Reworking a minibinder against a DUF600 family protein, one round at a time

The target is a DUF600 family protein from Eubacteriales, possibly a single domain of it, and the binder is an 88-residue helical minibinder. Every pose and every verdict below comes from structure prediction; nothing here has been tested at the bench.

Target sequence: MNLDFQDIFNELLNILPSGWENAIFMAEYTSGSYSMRCYSKESNNNYINVMKMKGISKPQVIKTYKALNDIFQKERMELVESSWYAITLKFDKNGKFSSDFDYNSHEENVLEYLEQWEQKNVL

Starting binder: MKEEKELIKKTVEEILKIASKNPKSEDGLYDLNEEEMLEITDIIDEFIDEMKKRGKGEEFKELDKLNNFESGGKRLILILEKLEKELK

A model of the two together, with the target as the first chain:
Amino acid sequence: MNLDFQDIFNELLNILPSGWENAIFMAEYTSGSYSMRCYSKESNNNYINVMKMKGISKPQVIKTYKALNDIFQKERMELVESSWYAITLKFDKNGKFSSDFDYNSHEENVLEYLEQWEQKNVL
Amino acid sequence: MKEEKELIKKTVEEILKIASKNPKSEDGLYDLNEEEMLEITDIIDEFIDEMKKRGKGEEFKELDKLNNFESGGKRLILILEKLEKELK
């Protein structure tokens, strides 16, 4: 595993709102495509997708996700037979961190996978 | 009901106007850059907001979940399939 999680976190700080306490990020790769999402919450509020937040700079989110894709694709290209298809990262304001990798492709059931992922991680 | 189908038809036409600027890849995906995907995401968000105003937000919650940042357009194909089913 050659991912620099400090660099990844530093990129995500560019799109997290002031006052965030917990964040969840996910990247998913399919044939010829990738998608990313980041959720943030503060205090006892629910998680909100940063793309839906008032005042969010969507160009900044795109810039951040493009930078993260460069990091992730470099790692995925170095992992020949054991390449992961999805990564979930969880952070809190106190520096707690966890990562989870999915080594199975969910290209044929993307919506079902997303719903299961959201129920497990966000809802 | 015809008014909703007209809105869906307009939304699909706006999406395809952007997506058809690029030839489809060999995989049948739209080859969209990130800016084109953002523009399409905004079109879909506006549609979903209108459906929420009409009390139909639950009928389109799966569309809202699919409407996300991506390159390569895989989720866009799923979104278009869902919208086109509503036109039948």

In the starting model, the binder meets the target with helix 2, helix 3, the loop after helix 3 and the first part of helix 4. Helix 2 brings acids to target lysines: D42 pairs with K58 and D45 with K52, while E34 hydrogen-bonds to Y34 and L38 rests on K58 and I62. On helix 3, L66 sits against L111, D64 pairs with K52 and K65 pairs with E118. The loop lies along a target strand, where F69 reaches Y34, I62 and Y65 and also pairs backbone to backbone with M36. S71 makes the same kind of backbone pairing with Y34. On helix 4, K74 pairs with E107 and R75 with E28. Each round edits the current best design, which I call the template.

1. The edits are D27A and F69M. Binder D27, in the loop before helix 2, has only slight contact with target S31. F69, in the loop after helix 3, fills a pocket made by Y34, I62 and Y65 and pairs with the M36 backbone. Modelled with both edits, the binder underperforms the template by a wide margin in predicted binding, so neither is kept. The model doesn't settle on a placement, so there are no new contacts to read. Methionine is greasy but has no aromatic ring, which may matter beside two tyrosines, though this pair can't say which edit does the harm.

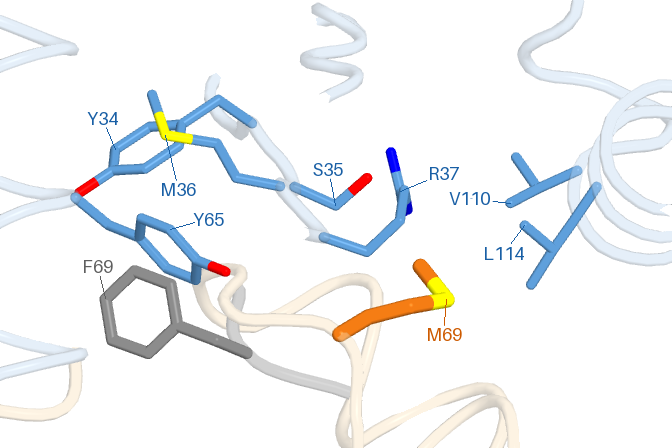
Close-up of F69M, with the old side chain in gray, the new one in orange and target residues Y34, S35, M36, R37, Y65, V110 and L114 in blue. The close-ups each come from a single predicted structure, whose polar contacts are dashed; the text counts only contacts that most of the models share.

2. The edits are L29I and S71W. Binder L29, in the loop before helix 2, just grazes S31. S71 sits in the later loop against Y34, with backbone hydrogen bonds to S33 and Y34. The double variant is predicted to behave as a compromised binder, and the template stands. W71 keeps all of S71's listed contacts, while I29 holds nothing steadily. The losses are next door: N68 lets go of the M36 backbone and of R37, and R75 leaves V110. Tryptophan is far larger than serine, so crowding in the loop is a plausible cause, but the two edits aren't separated.

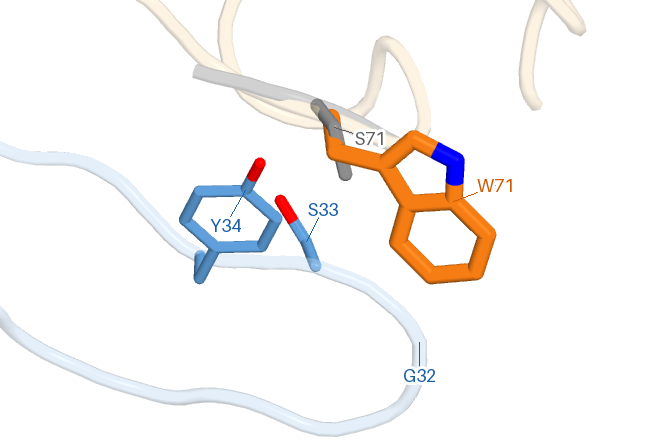
Close-up of S71W beside target residues G32, S33 and Y34.

3. The edits are L38K and F69D. Binder L38, on helix 2, rests on K58 and I62; F69 is in its pocket as before. As a result of the pair, predicted affinity decreases sharply, and both edits are dropped. Again the model offers no trustworthy pose. The chemistry suggests two problems: K38 would put a positive charge near K58, and D69 would put a charge where a greasy ring had been. How much each contributes is unknown.

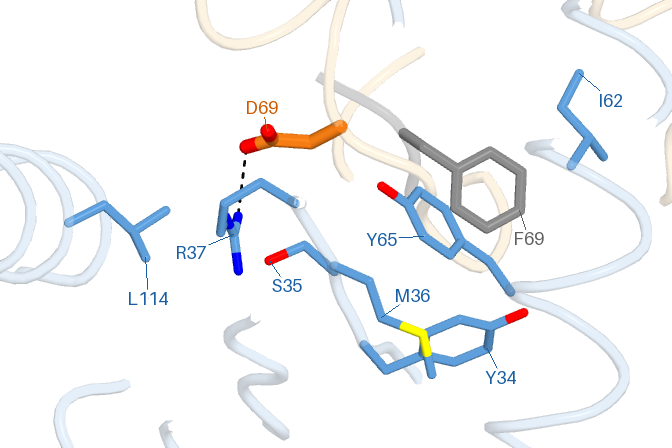
Close-up of F69D with target residues Y34, S35, M36, R37, I62, Y65 and L114.

4. The edit is F69M, this time alone. The residue being replaced still touches Y34, I62 and Y65 and pairs with the M36 backbone. The binder carrying it underperforms the template in predicted binding, and F69 stays. The placement is uncertain once more, so the contacts can't say why. What the round does show is that methionine is a predicted cost here even without a partner edit, which fits a preference for an aromatic ring.

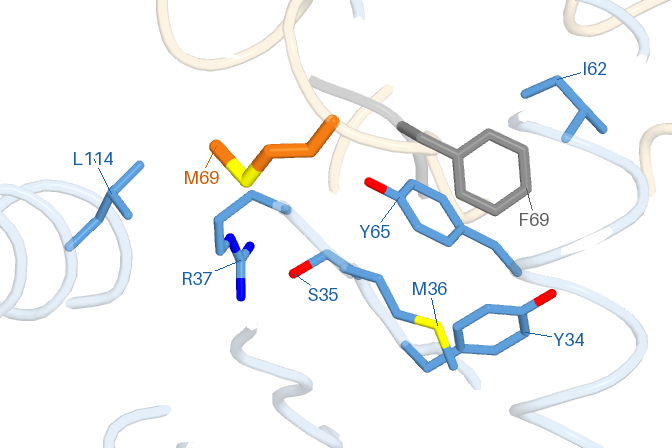
Close-up of F69M on its own, with target residues Y34, S35, M36, R37, I62, Y65 and L114.

5. The edit is D27Y. Binder D27 has little to do in the template beyond its light touch on S31. The variant is predicted to behave as a much improved binder, and D27Y becomes part of the template. Y27 now lies against S31 and G32. On helix 4, K74 trades its salt bridge with E107 for a side-chain hydrogen bond to the E107 backbone, and its own backbone bonds to S33. The likely reason is surface: a large aromatic side chain can cover a small serine-glycine turn that a short acid hardly reaches.

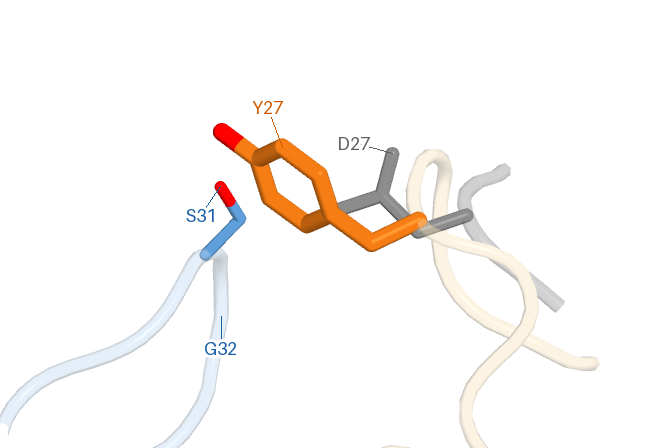
Close-up of D27Y with target residues S31 and G32.

6. The edit is K82I. Binder K82, well along helix 4, only brushes L111. As a result of the edit, predicted affinity decreases, and the lysine stays. I82 finds no lasting partner on the target. Elsewhere D45 gains a salt bridge with K58, but L29 comes off G32, E34 stops resting on Y34, and the K65 backbone loses its hydrogen bond to R37. Why a change at the rim should disturb those places isn't clear from the contacts.

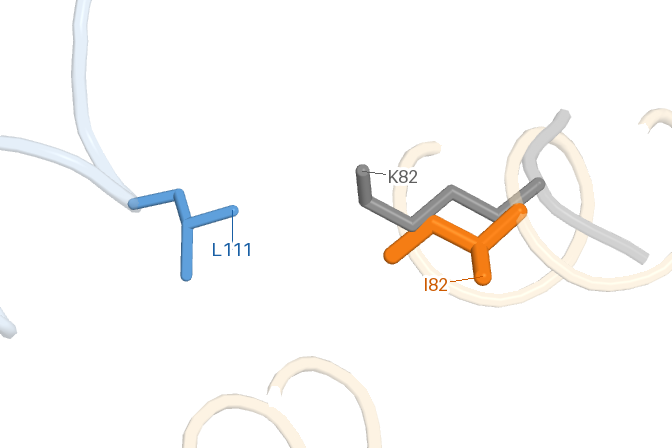
Close-up of K82I with target residue L111.

7. The edits are L66K and F69L. Binder L66, on helix 3, sits against L111, and F69 holds its pocket by Y34, I62 and Y65. Carrying both, the binder falls far short of the template in predicted binding, and neither edit is kept. No reliable pose comes back. K66 would set a charged side chain against greasy L111, and L69 keeps the grease but loses the ring; either could contribute, and the pair doesn't separate them.

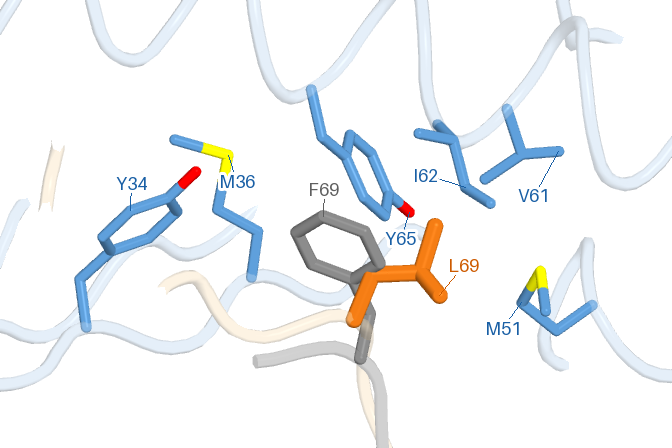
Close-up of F69L with target residues Y34, M36, M51, V61, I62 and Y65.

8. The edit is K65L. Binder K65, on helix 3, pairs with E118, rests on E115 and uses its backbone to hydrogen-bond R37. The variant is predicted to behave as a binder about equivalent to the template, so the template is left unchanged. L65 still lies against E115 and E118, without the salt bridge. Meanwhile E34 swaps its contacts with Y34 for a salt bridge with K66 and packing on I62, and L29 leaves G32. Gains and losses may simply balance, since leucine keeps the coverage but gives up the charge.

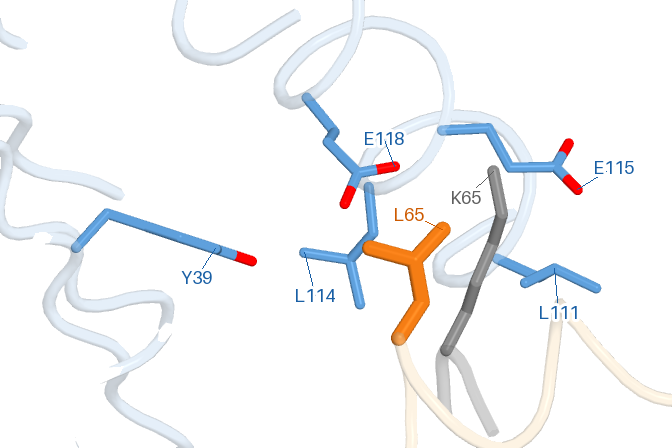
Close-up of K65L with target residues Y39, L111, L114, E115 and E118.

9. The edits are E70D and R75H. Binder E70, in the loop, rests on S35. R75, on helix 4, pairs with E28, hydrogen-bonds to S35 and lies against S35 and V110, with the like charge of R37 close by. As a result of the pair, predicted affinity roughly holds, and the template keeps E70 and R75. D70 hydrogen-bonds to S33, while H75 keeps only V110. E34 also gives up Y34 and K66 for I62. Losing the E28 salt bridge without a clear penalty hints that arginine isn't essential here, though E70D could be masking a cost.

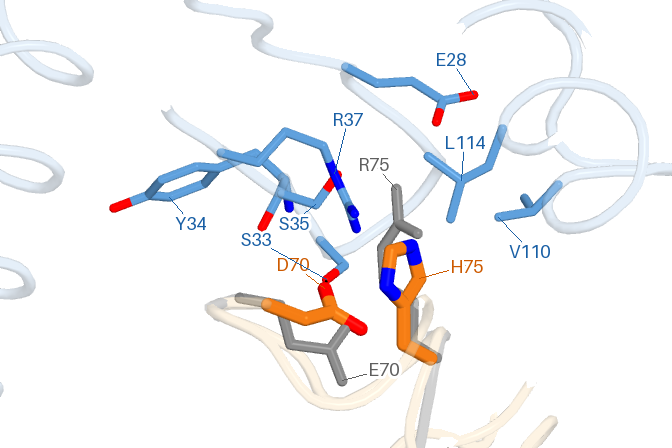
Close-up of R75H and E70D with target residues E28, S33, Y34, S35, R37, V110 and L114.

10. The edit is F69N. The template's F69 still fills the Y34, I62 and Y65 pocket and pairs with the M36 backbone. Modelled with N69, the binder underperforms the template in predicted binding, and the edit is discarded. N69 turns up on R37, with a hydrogen bond, and all the old F69 contacts are gone. One polar bond is probably a poor trade for a buried ring.

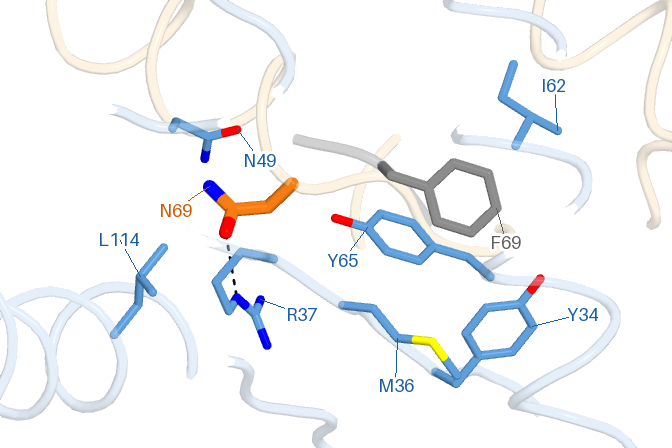
Close-up of F69N with target residues Y34, M36, R37, N49, I62, Y65 and L114.

11. The edits are L29V and E35Q. Binder L29 rests on G32; E35, on helix 2, packs against I62 and forms a salt bridge with K66. The double variant is predicted to behave as a compromised binder, and the template stays put. V29 only skims G32, and Q35 holds no steady contact. E34 takes over the salt bridge with K66 but gives up Y34 to do so. Glutamine has no charge to offer a lysine, and valine is shorter than leucine, so both edits are suspects.

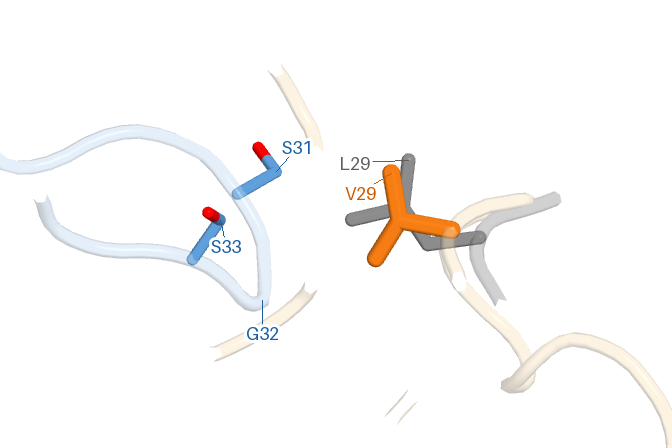
Close-up of L29V with target residues S31, G32 and S33.

12. The edits are S25N, D42E and K65L. Binder S25 has no steady contact, D42 pairs with K58, and K65 has the E118 salt bridge, the packing on E115 and the backbone bond to R37. As a result of the three together, predicted affinity increases, and all three enter the template. N25 still touches nothing, E42 keeps the K58 salt bridge, and L65 now reaches L114 as well as E115 and E118. N68 picks up a hydrogen bond to N49, and R75 adds T30 and S33, while K74 lets go of E107. K65L alone made little difference in round 8, so the gain seems to need the others or the combination; which one matters is open.

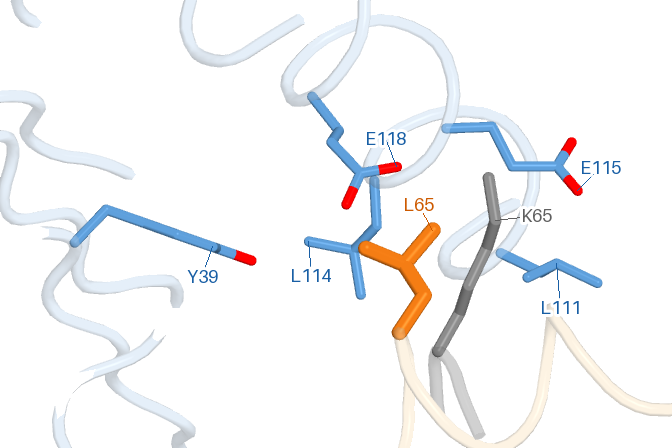
Close-up of K65L with target residues Y39, L111, L114, E115 and E118.

13. The edit is G72K. Binder G72, in the loop just before helix 4, lightly touches G32 and S33. The binder carrying it does far worse than the template in predicted binding, and the glycine stays. K72 makes the same light contacts. Around it, E34 loses its hydrogen bond to Y34, E35 its salt bridge with K66, and the F69 backbone its bond to S35, while E34 and D45 gain salt bridges with K66 and K58. These swaps don't account for so large a drop; lysine's added bulk in a close-fitting loop is only a guess.

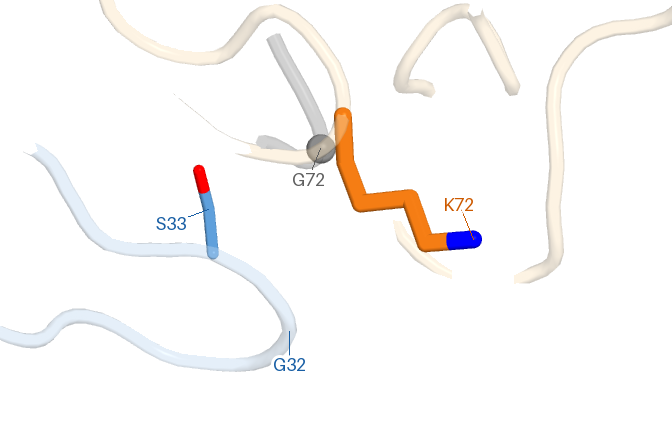
Close-up of G72K with target residues G32 and S33.

14. The edits are D45S and N68L. Binder D45, on helix 2, pairs with K52. N68, in the loop, rests on R37 and hydrogen-bonds to N49. The double variant is predicted to behave as a badly compromised binder, and neither edit is kept. S45 merely grazes K58, and L68 covers R37 and N49 without a hydrogen bond. Y27 also swings away from S31 and G32 to target residues Q73 and M77, and E34 loses its bond to Y34. Both edits replace a polar or charged partner with one that can't do the same job, but their shares can't be told apart.

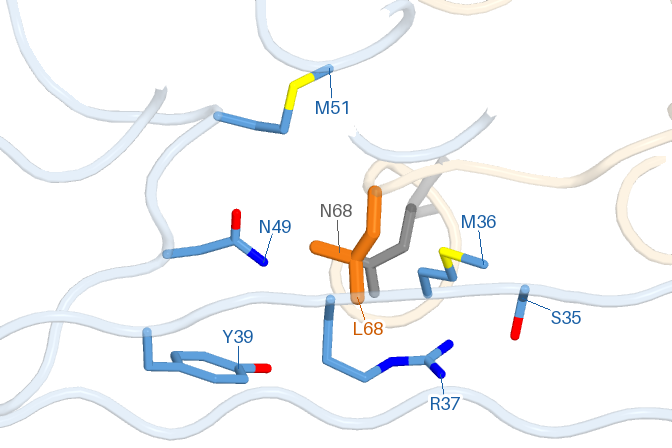
Close-up of N68L with target residues S35, M36, R37, Y39, N49 and M51.

15. The edits are N68S, E70D and L78K. Binder N68 touches R37 and N49, E70 rests on S35, and L78, on helix 4, sits against V110. As a result of the three, predicted affinity decreases, and the template is unchanged. S68 keeps both of N68's contacts, D70 has only faint ones, and K78 has none that last. The whole pose shifts, with Y27 again over Q73 and M77. Swapping a greasy residue for a charged one beside V110 is a reasonable suspect, but not an isolated one.

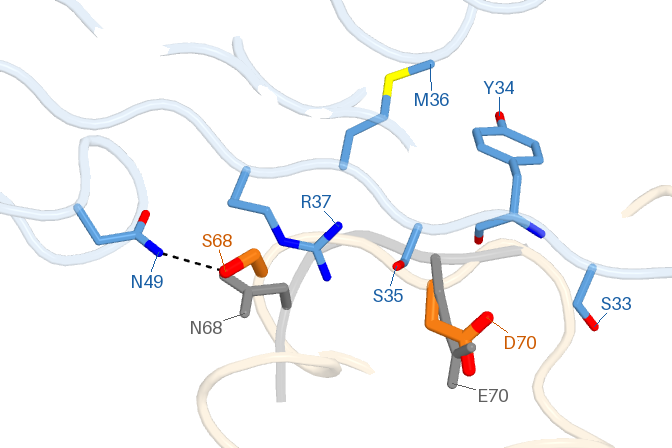
Close-up of N68S and E70D with target residues S33, Y34, S35, M36, R37 and N49.

16. The edits are L29Y, E42Y and N67D. Binder L29 skims S31, G32 and S33, E42 pairs with K58, and N67, at the end of helix 3, is only just in reach of K52. Modelled with all three, the binder underperforms the template in predicted binding, and none is carried forward. Y29 does gain packing on G32 and S33, and Y42 lies on K58, but D67 finds nothing steady. D45 picks up K58, while E34 loses its bond to Y34 and E35 its salt bridge with K66. Better local coverage at 29 evidently doesn't rescue the set; the lost charge at 42 may be part of the cost.

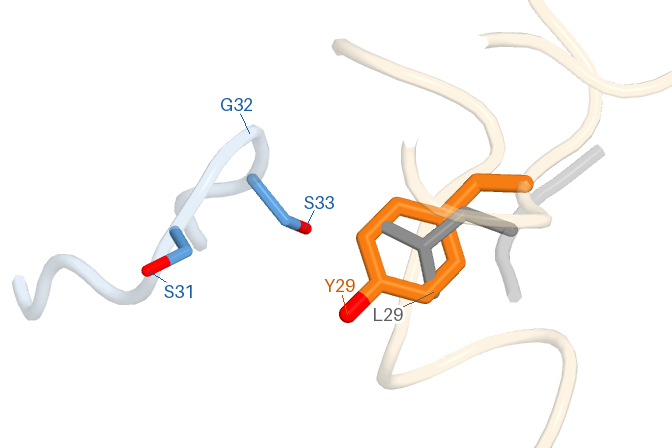
Close-up of L29Y with target residues S31, G32 and S33.

17. The edits are N68S and R75H. Binder N68 rests on R37 and bonds to N49; R75 pairs with E28, hydrogen-bonds to T30 and S33, and lies on Y34 and S35. The double variant is predicted to behave as an improved binder, and both edits join the template. S68 hydrogen-bonds to R37. H75 bonds to E28 and S35 and rests on S35 and V110. E70 gains a bond to S33, while the F69 backbone loses its bond to S35. Histidine may suit this spot because it can offer both a polar group and a flat ring, though the credit belongs to the pair.

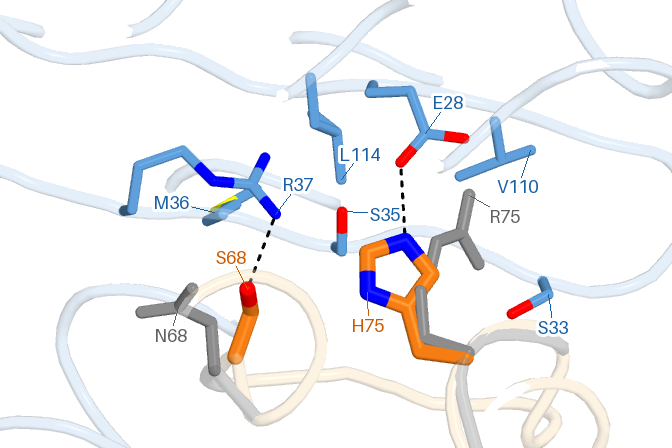
Close-up of R75H and N68S with target residues E28, S33, S35, M36, R37, V110 and L114.

18. The edits are E34R and E62K. Binder E34, on helix 2, hydrogen-bonds to Y34 and rests on Y34 and K66. E62, on helix 3, sits against L111 with the like charge of E115 nearby. As a result of the pair, predicted affinity decreases sharply, and the template keeps both acids. K62 does gain a salt bridge with E115, but R34 is left with I62 alone. E35 loses both I62 and K66, and L29 leaves G32. Adding positive charge on a face lined with lysines is the likelier problem, though the edits weren't tried apart.

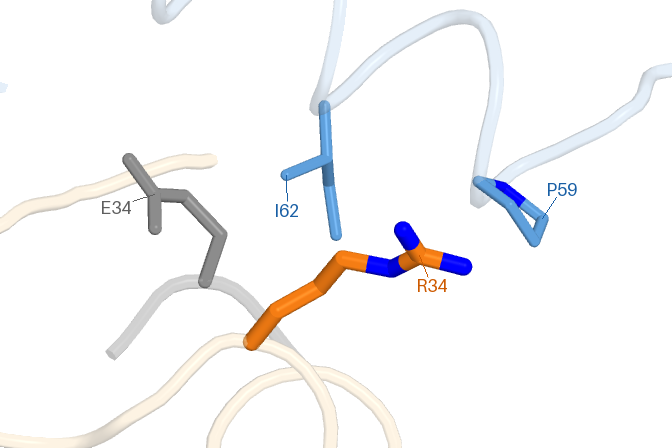
Close-up of E34R, with the old binder laid onto the new pose, and target residues P59 and I62.

The best design overall is the template from round 17, which carries S25N, D27Y, D42E, K65L, N68S and R75H. It is predicted to bind far better than the starting design, with a confidently modelled interface.

Final binder: MKEEKELIKKTVEEILKIASKNPKNEYGLYDLNEEEMLEITEIIDEFIDEMKKRGKGEEFKELDLLNSFESGGKHLILILEKLEKELK

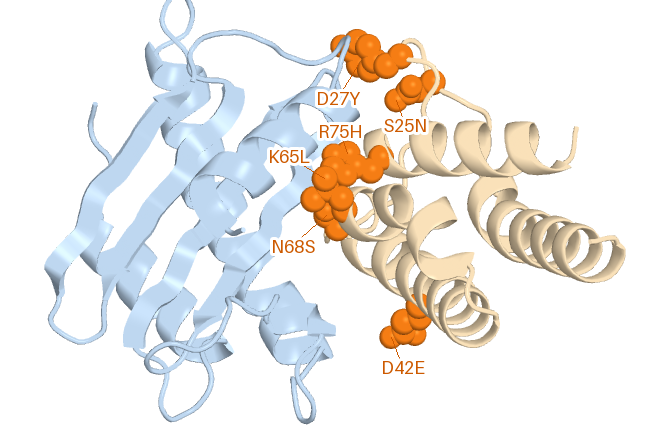
The whole final complex, with the target in pale blue, the binder in pale orange and the side chains that differ from the start as orange spheres.

So what does this target want, as far as the predictions go? Above all, an aromatic ring at 69. Methionine and asparagine each cost predicted binding alone, and leucine and aspartate appear only in rounds that fared far worse. Next, a large aromatic at 27 to cover S31 and G32, the clearest single gain.

Helix 2 faces lysines, so the predictions favor acids at 34, 35, 42 and 45. Glutamate is fine at 42; the losses of charge at these positions all came in rounds that fell, but always with other edits. Leucine is the safe choice at 38, 66 and 78, where lysine was tried only in losing combinations. Keep it at 29 too: isoleucine, valine and tyrosine all sat in rounds that fell, again never alone.

Position 65 tolerates leucine, which is neutral alone and part of a winning set. At 68, a small polar residue looks better than leucine, and histidine at 75 is at least tolerated and part of a gain. Leave G72 alone, since lysine there is costly by itself, and K82 too, where isoleucine hurts for reasons the contacts don't show. Be wary of bulk at 71.

What to avoid, then, is positive charge facing the lysines, charge against the greasy patches, and anything but a ring in the pocket at 69.